Nanobody variants against a bacterial TfoX N-terminal domain-containing protein

The target is a TfoX N-terminal domain-containing protein from bacteria: MPVDSFLPFVLERLATLPELRSKRMFGGYGLYSGKVFFGIVFDGRLYFKTHPATLAGYLDRHAEVFAPSEKQVLQNYREVPVEILEDADSLVIWAKAAVQS

The starting nanobody, numbered sequentially like the target, is: QVQLVESGGGLVQAGGSLRLSCAASGSSFSSAAFGWYRQAPGKERELVAAITSGGSTDYADSVKGRFTISRDNAKNTVYLQMNSLKPEDTAVYYCNFNSNVWAFFAGGADGYWGKGTPVTVSS

Predicted structure:
Amino acid sequence: MPVDSFLPFVLERLATLPELRSKRMFGGYGLYSGKVFFGIVFDGRLYFKTHPATLAGYLDRHAEVFAPSEKQVLQNYREVPVEILEDADSLVIWAKAAVQS
Amino acid sequence: QVQLVESGGGLVQAGGSLRLSCAASGSSFSSAAFGWYRQAPGKERELVAAITSGGSTDYADSVKGRFTISRDNAKNTVYLQMNSLKPEDTAVYYCNFNSNVWAFFAGGADGYWGKGTPVTVSS
């Protein structure tokens, strides 16, 4: 699938989030639910905001931190593991947790 | 230690223009991202413009087409050109420095703040 097909795929799976929208920025997309910025789509990968209660789930699955360059690390954003991305119910659960942090 | 000094604020009539400057001192200006924020009395501080180290920009919807962020790496200075000013643009304007431009949107990154420069737009 082309990289530009990935954003529509993500948005369709997350459609139950209140006021879901995306904004193109800095070579990728920011994801919002209402006014809450909770996710990033960059270079064909999806990242969600993490917090202390959710971080272990990402670390247990070896999720990479969002780092568009070697020195530009955003520590509280981690790549959504493939098994979560591929399960729509799980993806929504994890997205809602990112929004609520 | 990064220090940021904002300047260029003042009183201007609606429809007028101002150019704000953010002079940065310290290491790594050319590799840093910068953001301009504003805070009106009784309101939350909001991001109005951001610029990457490579010069890519993003703007709040409320200022698109009227404000332009730019940078001069030789002078270690970031600018905010504000045109077609409206009374609702009245605020204290702040410059912010960060290693990662996404931090201005994500709310969770380390960064450095300037002291602010007040702008008043009279109707």

All structures and binding effects described here are calculated, not measured.

1. The starting nanobody is the first template, the best design so far, against which a variant is judged. The replacements are Thr52 to Tyr in CDR2, plus Phe105 to Asp and Gly108 to Asp in CDR3. Thr52 rests against target Phe26, Phe105 against target Met25, Phe26 and Phe37, and Gly108 has no consistent partner. The result is a large predicted loss, with no reliable binding geometry. Putting a carboxylate on that hydrophobic patch is a likely cost, since it must shed water without gaining a countercharge.

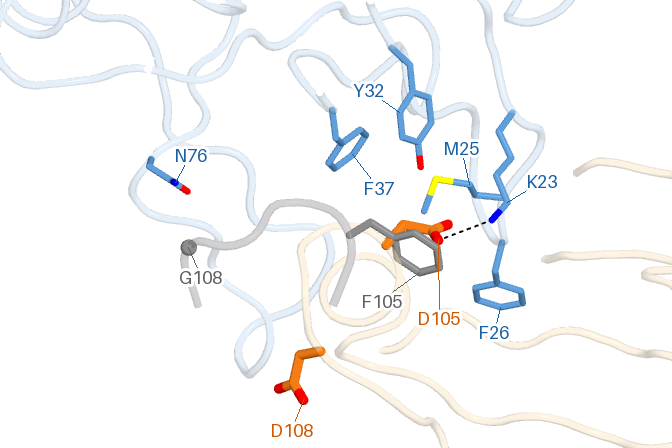
Phe105 to Asp and Gly108 to Asp near target Met25, Phe26 and Phe37, with old side chains gray, new ones orange and target residues blue. Dashes in these pictures mark polar contacts in a single prediction; the discussion ignores those that don't recur across predictions.

2. Next come Asp58 to Glu and Phe105 to Leu. Asp58, in CDR2, forms a salt bridge with target Lys23 and leans on Phe26, while Phe105 covers the hydrophobic patch. The calculation strongly disfavors the variant and cannot place it with confidence. Both replacements look conservative, but Glu holds its charge farther out and Leu lacks a flat ring, so either could spoil the fit.

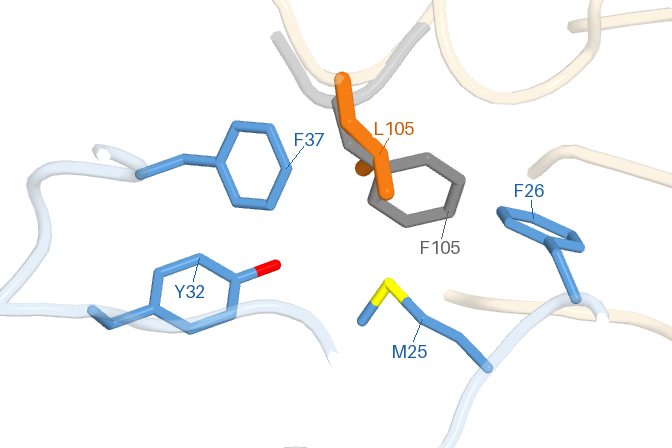
Phe105 to Leu, with target Met25, Phe26, Tyr32 and Phe37.

3. This variant combines Thr57 to Ser in CDR2 with Phe105 to Trp. Thr57 only grazes target Phe26, whereas Phe105 sits against it and against Met25 and Phe37. A predicted loss follows. Ser57 and Trp105 keep those partners, but binder Ala106 loses touch with target Leu74. The larger indole may nudge the neighboring part of CDR3 out of place.

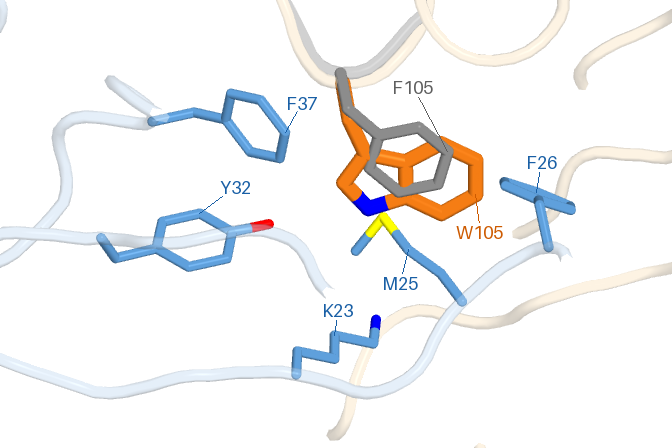
Phe105 to Trp beside target Met25, Phe26 and Phe37.

4. Asp58 to Glu returns, joined by Val101 to Trp and Ala106 to Ile in CDR3. Asp58 pairs with target Lys23, Val101 touches target Phe26, and Ala106 nestles against target Phe37, Leu74 and Tyr77. The predicted loss is large, and no dependable complex emerges. All the new side chains are bigger, so crowding is plausible, though its location is unclear.

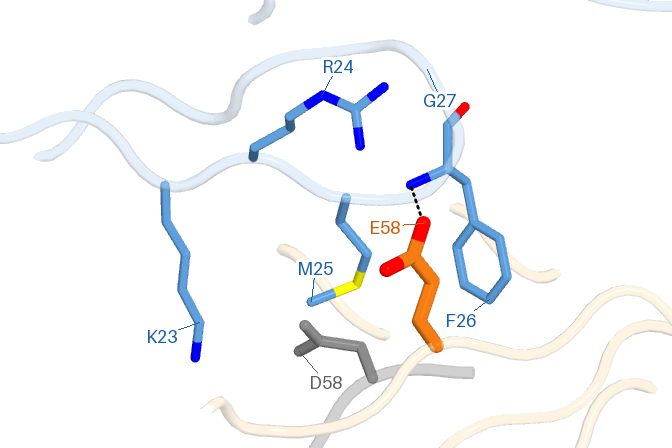
Asp58 to Glu, with the target stretch from Lys23 to Gly27.

5. The replacements are Thr57 to Met, Asn100 to Ser and Trp102 to Leu. Thr57 is peripheral, and Asn100 in CDR3 hydrogen-bonds to the backbone of target Gln72. Nearby Trp102 lies among target Met25, Phe26, Gly28, Tyr29, Phe37, Ile40 and Phe66. This combination is heavily disfavored by the calculation, which leaves its placement uncertain. Leu probably cannot fill the indole's space, and Ser may be too short to reach the backbone.

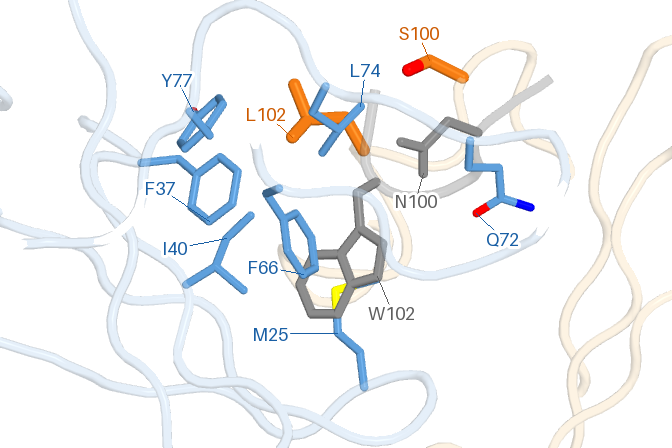
Trp102 to Leu and Asn100 to Ser among target Met25, Phe37, Ile40, Phe66 and Gln72.

6. Tyr59 to Thr in CDR2 is paired with Asn100 to Tyr. Tyr59 uses its backbone to hydrogen-bond with target Lys23, while Asn100 bonds to the target's Gln72 backbone. The outcome is a predicted loss. Thr59 keeps its bond, as a main-chain interaction allows. Tyr100 lies against target Gln72 and Leu74 but makes no hydrogen bond, suggesting that extra surface contact does not repay the missing polar link.

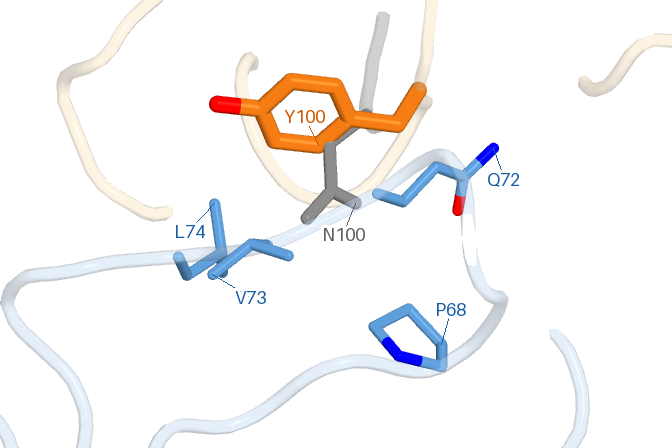
Asn100 to Tyr near target Pro68, Gln72, Val73 and Leu74.

7. Here the replacements are Ser56 to Pro in CDR2, Tyr59 to His and Ala106 to Thr. Ser56 brushes target Phe26, Tyr59 bonds to target Lys23, and Ala106 meets target Phe37, Leu74 and Tyr77. The calculation gives a large loss. Pro56 remains marginal, His59 has no stable contact, Thr106 retains only Phe37, and binder Trp102 parts from target Gly28. Both loops seem less well seated, perhaps because Pro constrains CDR2 and branched Thr displaces CDR3.

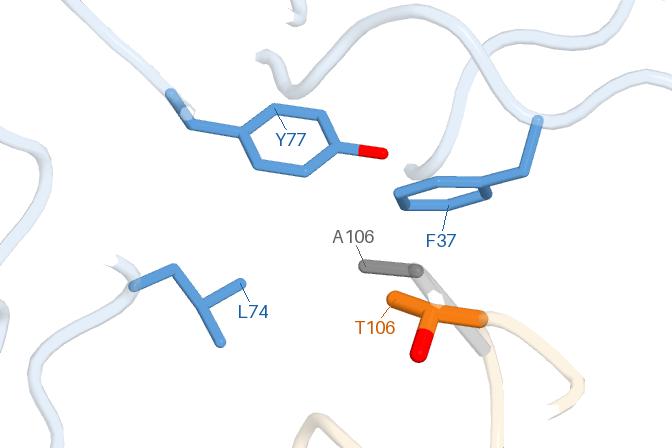
Ala106 to Thr facing target Phe37, Leu74 and Tyr77.

8. This variant carries Ala50 to Thr, Ser56 to Val and Ser99 to Asn. The CDR2 residues Ala50 and Ser56 just skim target Phe26, and Ser99 in CDR3 has a backbone hydrogen bond to target Gln72. It is strongly disfavored by the calculation, with no trustworthy docking arrangement. These modest contacts do not explain so large an effect.

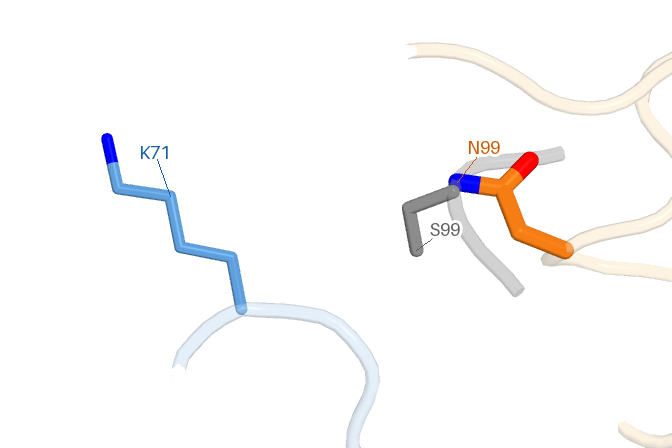
Ser99 to Asn near target Lys71, with the variant overlaid on the template's pose.

9. The neighboring replacements Phe105 to Tyr and Ala106 to Phe are tested together. The old residues share target Phe37, with Phe105 also reaching Met25 and Phe26, and Ala106 reaching Leu74 and Tyr77. A large loss is predicted, and the binding mode is unresolved. Tyr adds only a hydroxyl, whereas Phe106 puts a whole ring where a methyl fitted, making it the likelier problem.

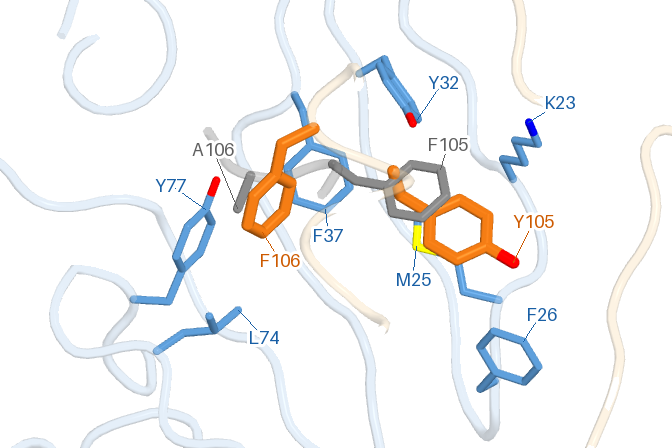
Phe105 to Tyr and Ala106 to Phe, with target Met25, Phe26, Phe37, Leu74 and Tyr77.

10. CDR3 receives Asn100 to Val, Val101 to Tyr and Ala106 to Val. On the target, the old residues engage the Gln72 backbone, Phe26 and the surface around Tyr77, respectively. Again the predicted loss is large and the nanobody has no convincing placement. Val100 has no side-chain hydrogen-bonding group, and the other two replacements may add more bulk than fits.

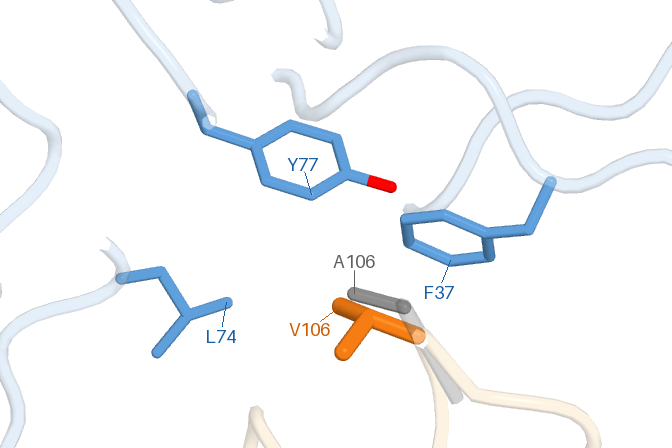
Ala106 to Val alongside target Phe37, Leu74 and Tyr77.

11. Also in CDR3, Ser99 to Pro accompanies Ala103 to Gln. Ser99 has its backbone bond to target Gln72, and Ala103 lightly touches target Leu74. The calculation disfavors the pair. Gln103 makes fuller contact with Leu74, but Pro99 loses the bond and only skirts target Lys71 and Gln72. Proline lacks a backbone NH and restricts loop shape, either of which could matter.

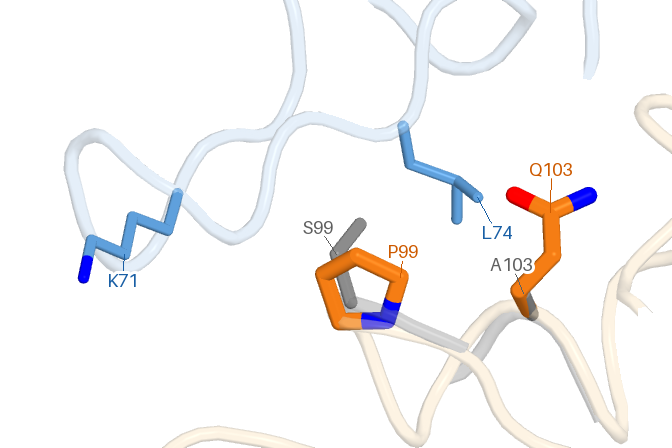
Ser99 to Pro and Ala103 to Gln, with target Lys71 and Leu74.

12. Two alanines change: Ala50 to Tyr and Ala106 to Tyr. Ala50 sits at the fringe of target Phe26, while Ala106 is tucked against target Phe37, Leu74 and Tyr77. This brings a large predicted loss and no well-defined complex. An alanine in an interface need not mark spare room, and these rings may hold the two proteins apart.

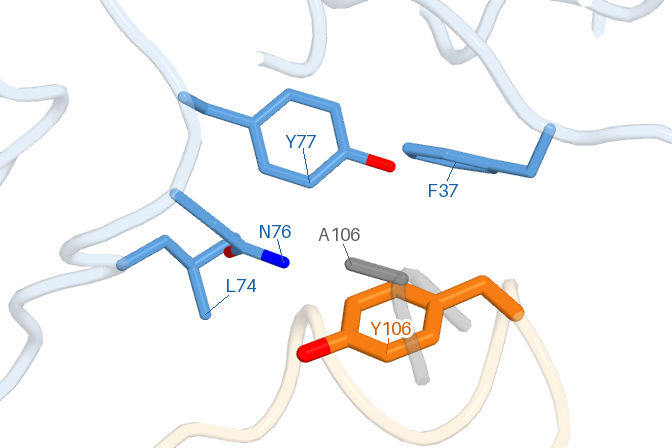
Ala106 to Tyr near target Phe37, Leu74, Asn76 and Tyr77.

13. The next pair is Trp102 to Tyr and Gly108 to Leu. Trp102 occupies the target pocket lined by Met25, Phe37, Ile40 and Phe66, while Gly108 makes no lasting contact. The variant is strongly disfavored, and its calculated position is unreliable. Tyr is aromatic but may fill the pocket poorly, and removing glycine could forbid a backbone shape that CDR3 needs.

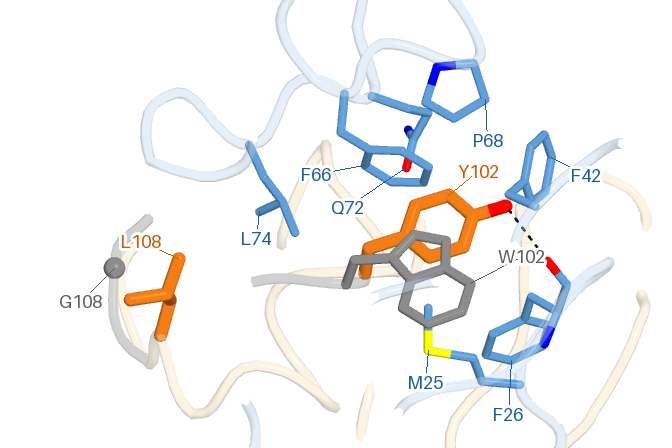
Trp102 to Tyr and Gly108 to Leu, with target Met25, Phe26, Phe42, Phe66 and Leu74.

14. Asp58 to Asn is combined with Phe105 to Pro. Asp58 supplies the salt bridge to target Lys23, and Phe105 covers target Met25, Phe26 and Phe37. The calculation returns a large loss without settling on a bound arrangement. Asn preserves the shape of Asp, so suspicion falls mainly on Pro, which removes the aromatic surface and constrains the backbone.

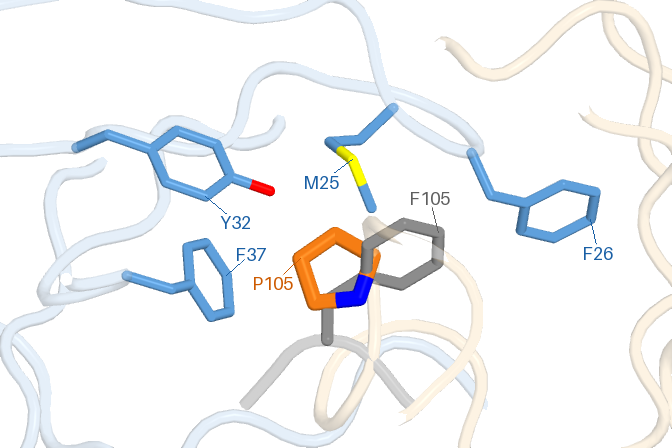
Phe105 to Pro beside target Met25, Phe26, Tyr32 and Phe37.

15. The replacements are Ser56 to Gln, Trp102 to Ser and Phe105 to Leu. Ser56 hardly reaches target Phe26, while both aromatic residues press against target Met25, Phe26 and Phe37. A large predicted loss results, with no credible docked structure. Removing both rings probably strips out most of the interface's hydrophobic core.

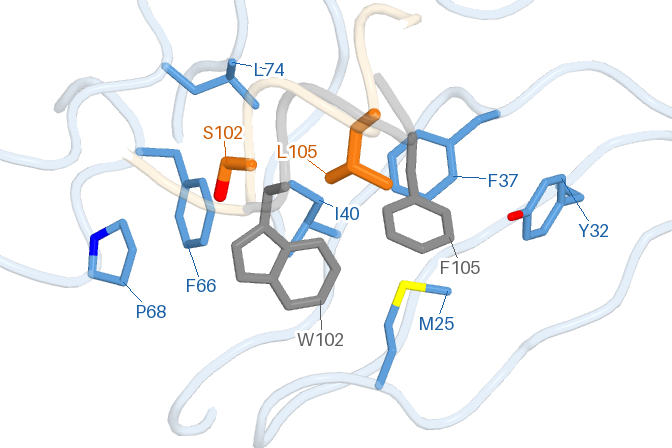
Trp102 to Ser and Phe105 to Leu near target Met25, Phe37, Ile40 and Phe66, with the variant overlaid on the template's pose.

16. Within CDR2, Thr52 to Ser is paired with Asp58 to Asn. Both old residues touch target Phe26, and Asp58 also pairs with Lys23. The variant shows a predicted gain and becomes the template. Ser52 has no regular target contact. Asn58 hydrogen-bonds to target Lys23 and the Arg24 backbone, and lies against Met25 and Phe26. Dropping a methyl at 52 may let CDR2 settle closer, and the amide may also help, but their contributions cannot be separated.

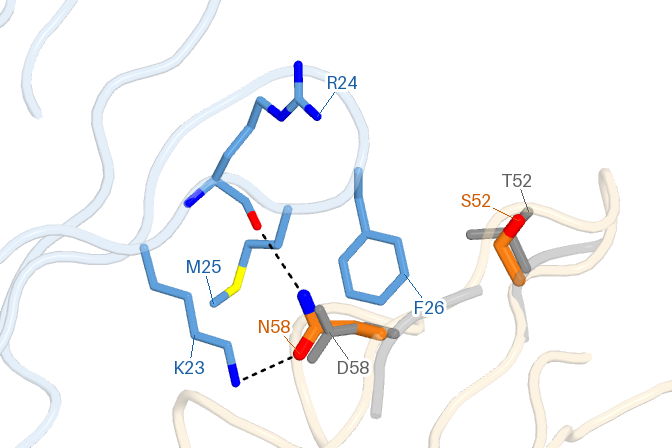
Asp58 to Asn and Thr52 to Ser along target Lys23, Arg24, Met25 and Phe26.

17. The new template receives Asn58 to Asp, Tyr59 to Asn and Phe105 to Tyr. Asn58 bonds to target Lys23 and Arg24, Tyr59 to Lys23 through its own backbone, and Phe105 covers the hydrophobic patch. This variant is favored by the calculation and takes over as template, keeping Ser52. Asp58 gives up the Arg24 bond but restores the salt bridge and stays against Met25 and Phe26. Asn59 and Tyr105 keep their predecessors' contacts. The charge pair may help, although these contacts do not single out a cause. Tyr105 is evidently tolerated, which supports suspecting Phe106 in variant 9.

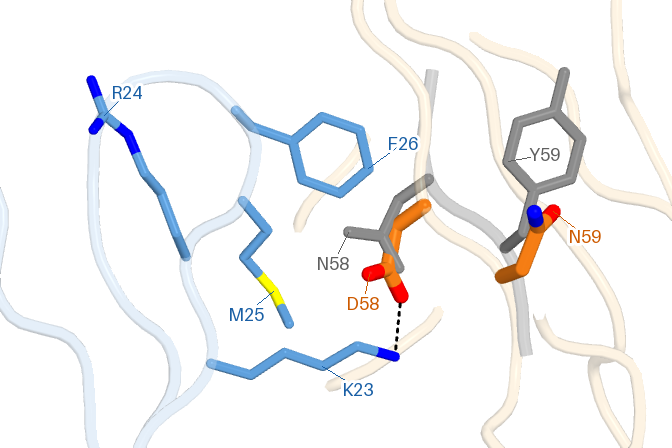
Asn58 to Asp and Tyr59 to Asn along target Lys23 to Phe26.

18. Now come Tyr105 to Leu and Ala106 to Gly. In this template, Tyr105 contacts target Met25, Phe26 and Phe37, and Ala106 contacts target Leu74 and Tyr77. The predicted loss is large, and the nanobody shifts on the target. Leu105 loses Phe26 and gains a backbone hydrogen bond to target Tyr32, while Gly106 merely grazes Phe37. Binder Asp58 and Asn59 release target Lys23, and Ser56 leaves Phe26. Binder Glu44, Leu47 and Ala50 instead pick up target Lys35, Met25 and Phe26, respectively. The ring and methyl together probably help hold the original orientation.

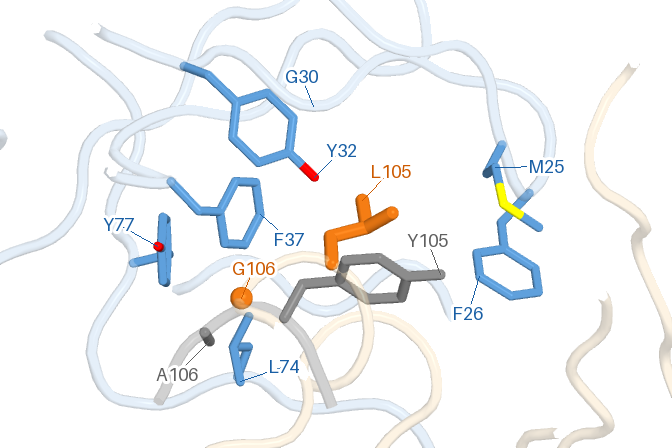
Tyr105 to Leu and Ala106 to Gly, with target Met25, Phe26, Tyr32, Phe37, Leu74 and Tyr77.

19. This variant has Thr57 to Met, Asn100 to Ser and Ala106 to Pro. Thr57 skims target Phe26, Asn100 bonds to the target's Gln72 backbone, and Ala106 rests on target Leu74 and Tyr77. The calculation strongly disfavors it and offers no secure placement. Ser may miss the hydrogen bond, and Pro may distort CDR3 next to its aromatic contacts.

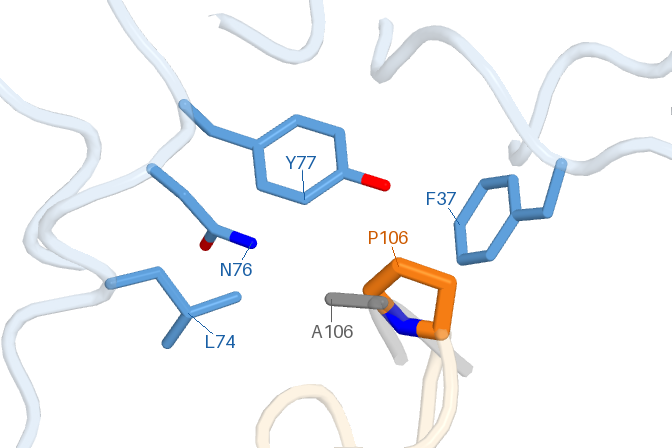
Ala106 to Pro near target Phe37, Leu74, Asn76 and Tyr77.

The best design overall is variant 17, a large predicted gain over the start with a confidently modelled interface. Its net replacements are Thr52 to Ser, Tyr59 to Asn and Phe105 to Tyr, and its sequence is: QVQLVESGGGLVQAGGSLRLSCAASGSSFSSAAFGWYRQAPGKERELVAAISSGGSTDNADSVKGRFTISRDNAKNTVYLQMNSLKPEDTAVYYCNFNSNVWAFYAGGADGYWGKGTPVTVSS

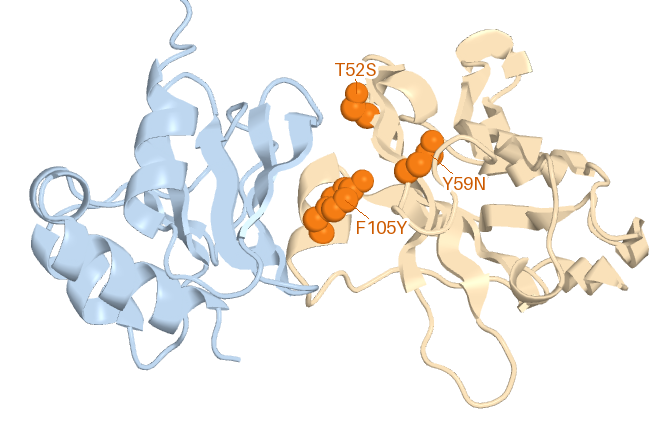
The final complex, with the target pale blue, the binder pale orange and side chains that differ from the start as orange spheres.

For this target, the predictions favor a hydrophobic CDR3 core flanked by polar contacts. Keep binder Trp102 in the pocket around target Met25, Phe37, Ile40 and Phe66, and Phe or Tyr at 105 over target Met25, Phe26 and Phe37. Their neighbors appear to need compact side chains: Val101 against target Phe26, and Ala106 against target Leu74 and Tyr77.

On one flank, the calculation favors Asn100 bonding to the target's Gln72 backbone. On the other, it favors Asp or Asn at 58 and a backbone bond from 59, both directed at target Lys23, with a small Ser at 52. In the final model, framework Asp61 adds salt bridges to target Arg21 and Lys23.

The predictions argue against shrinking Trp102, putting Trp or a nonaromatic residue at 105, replacing Ala106 or Asn100, lengthening 58 to Glu, and adding proline to these loops. Every variant carries several replacements, so these preferences are inferred from recurring patterns rather than isolated effects.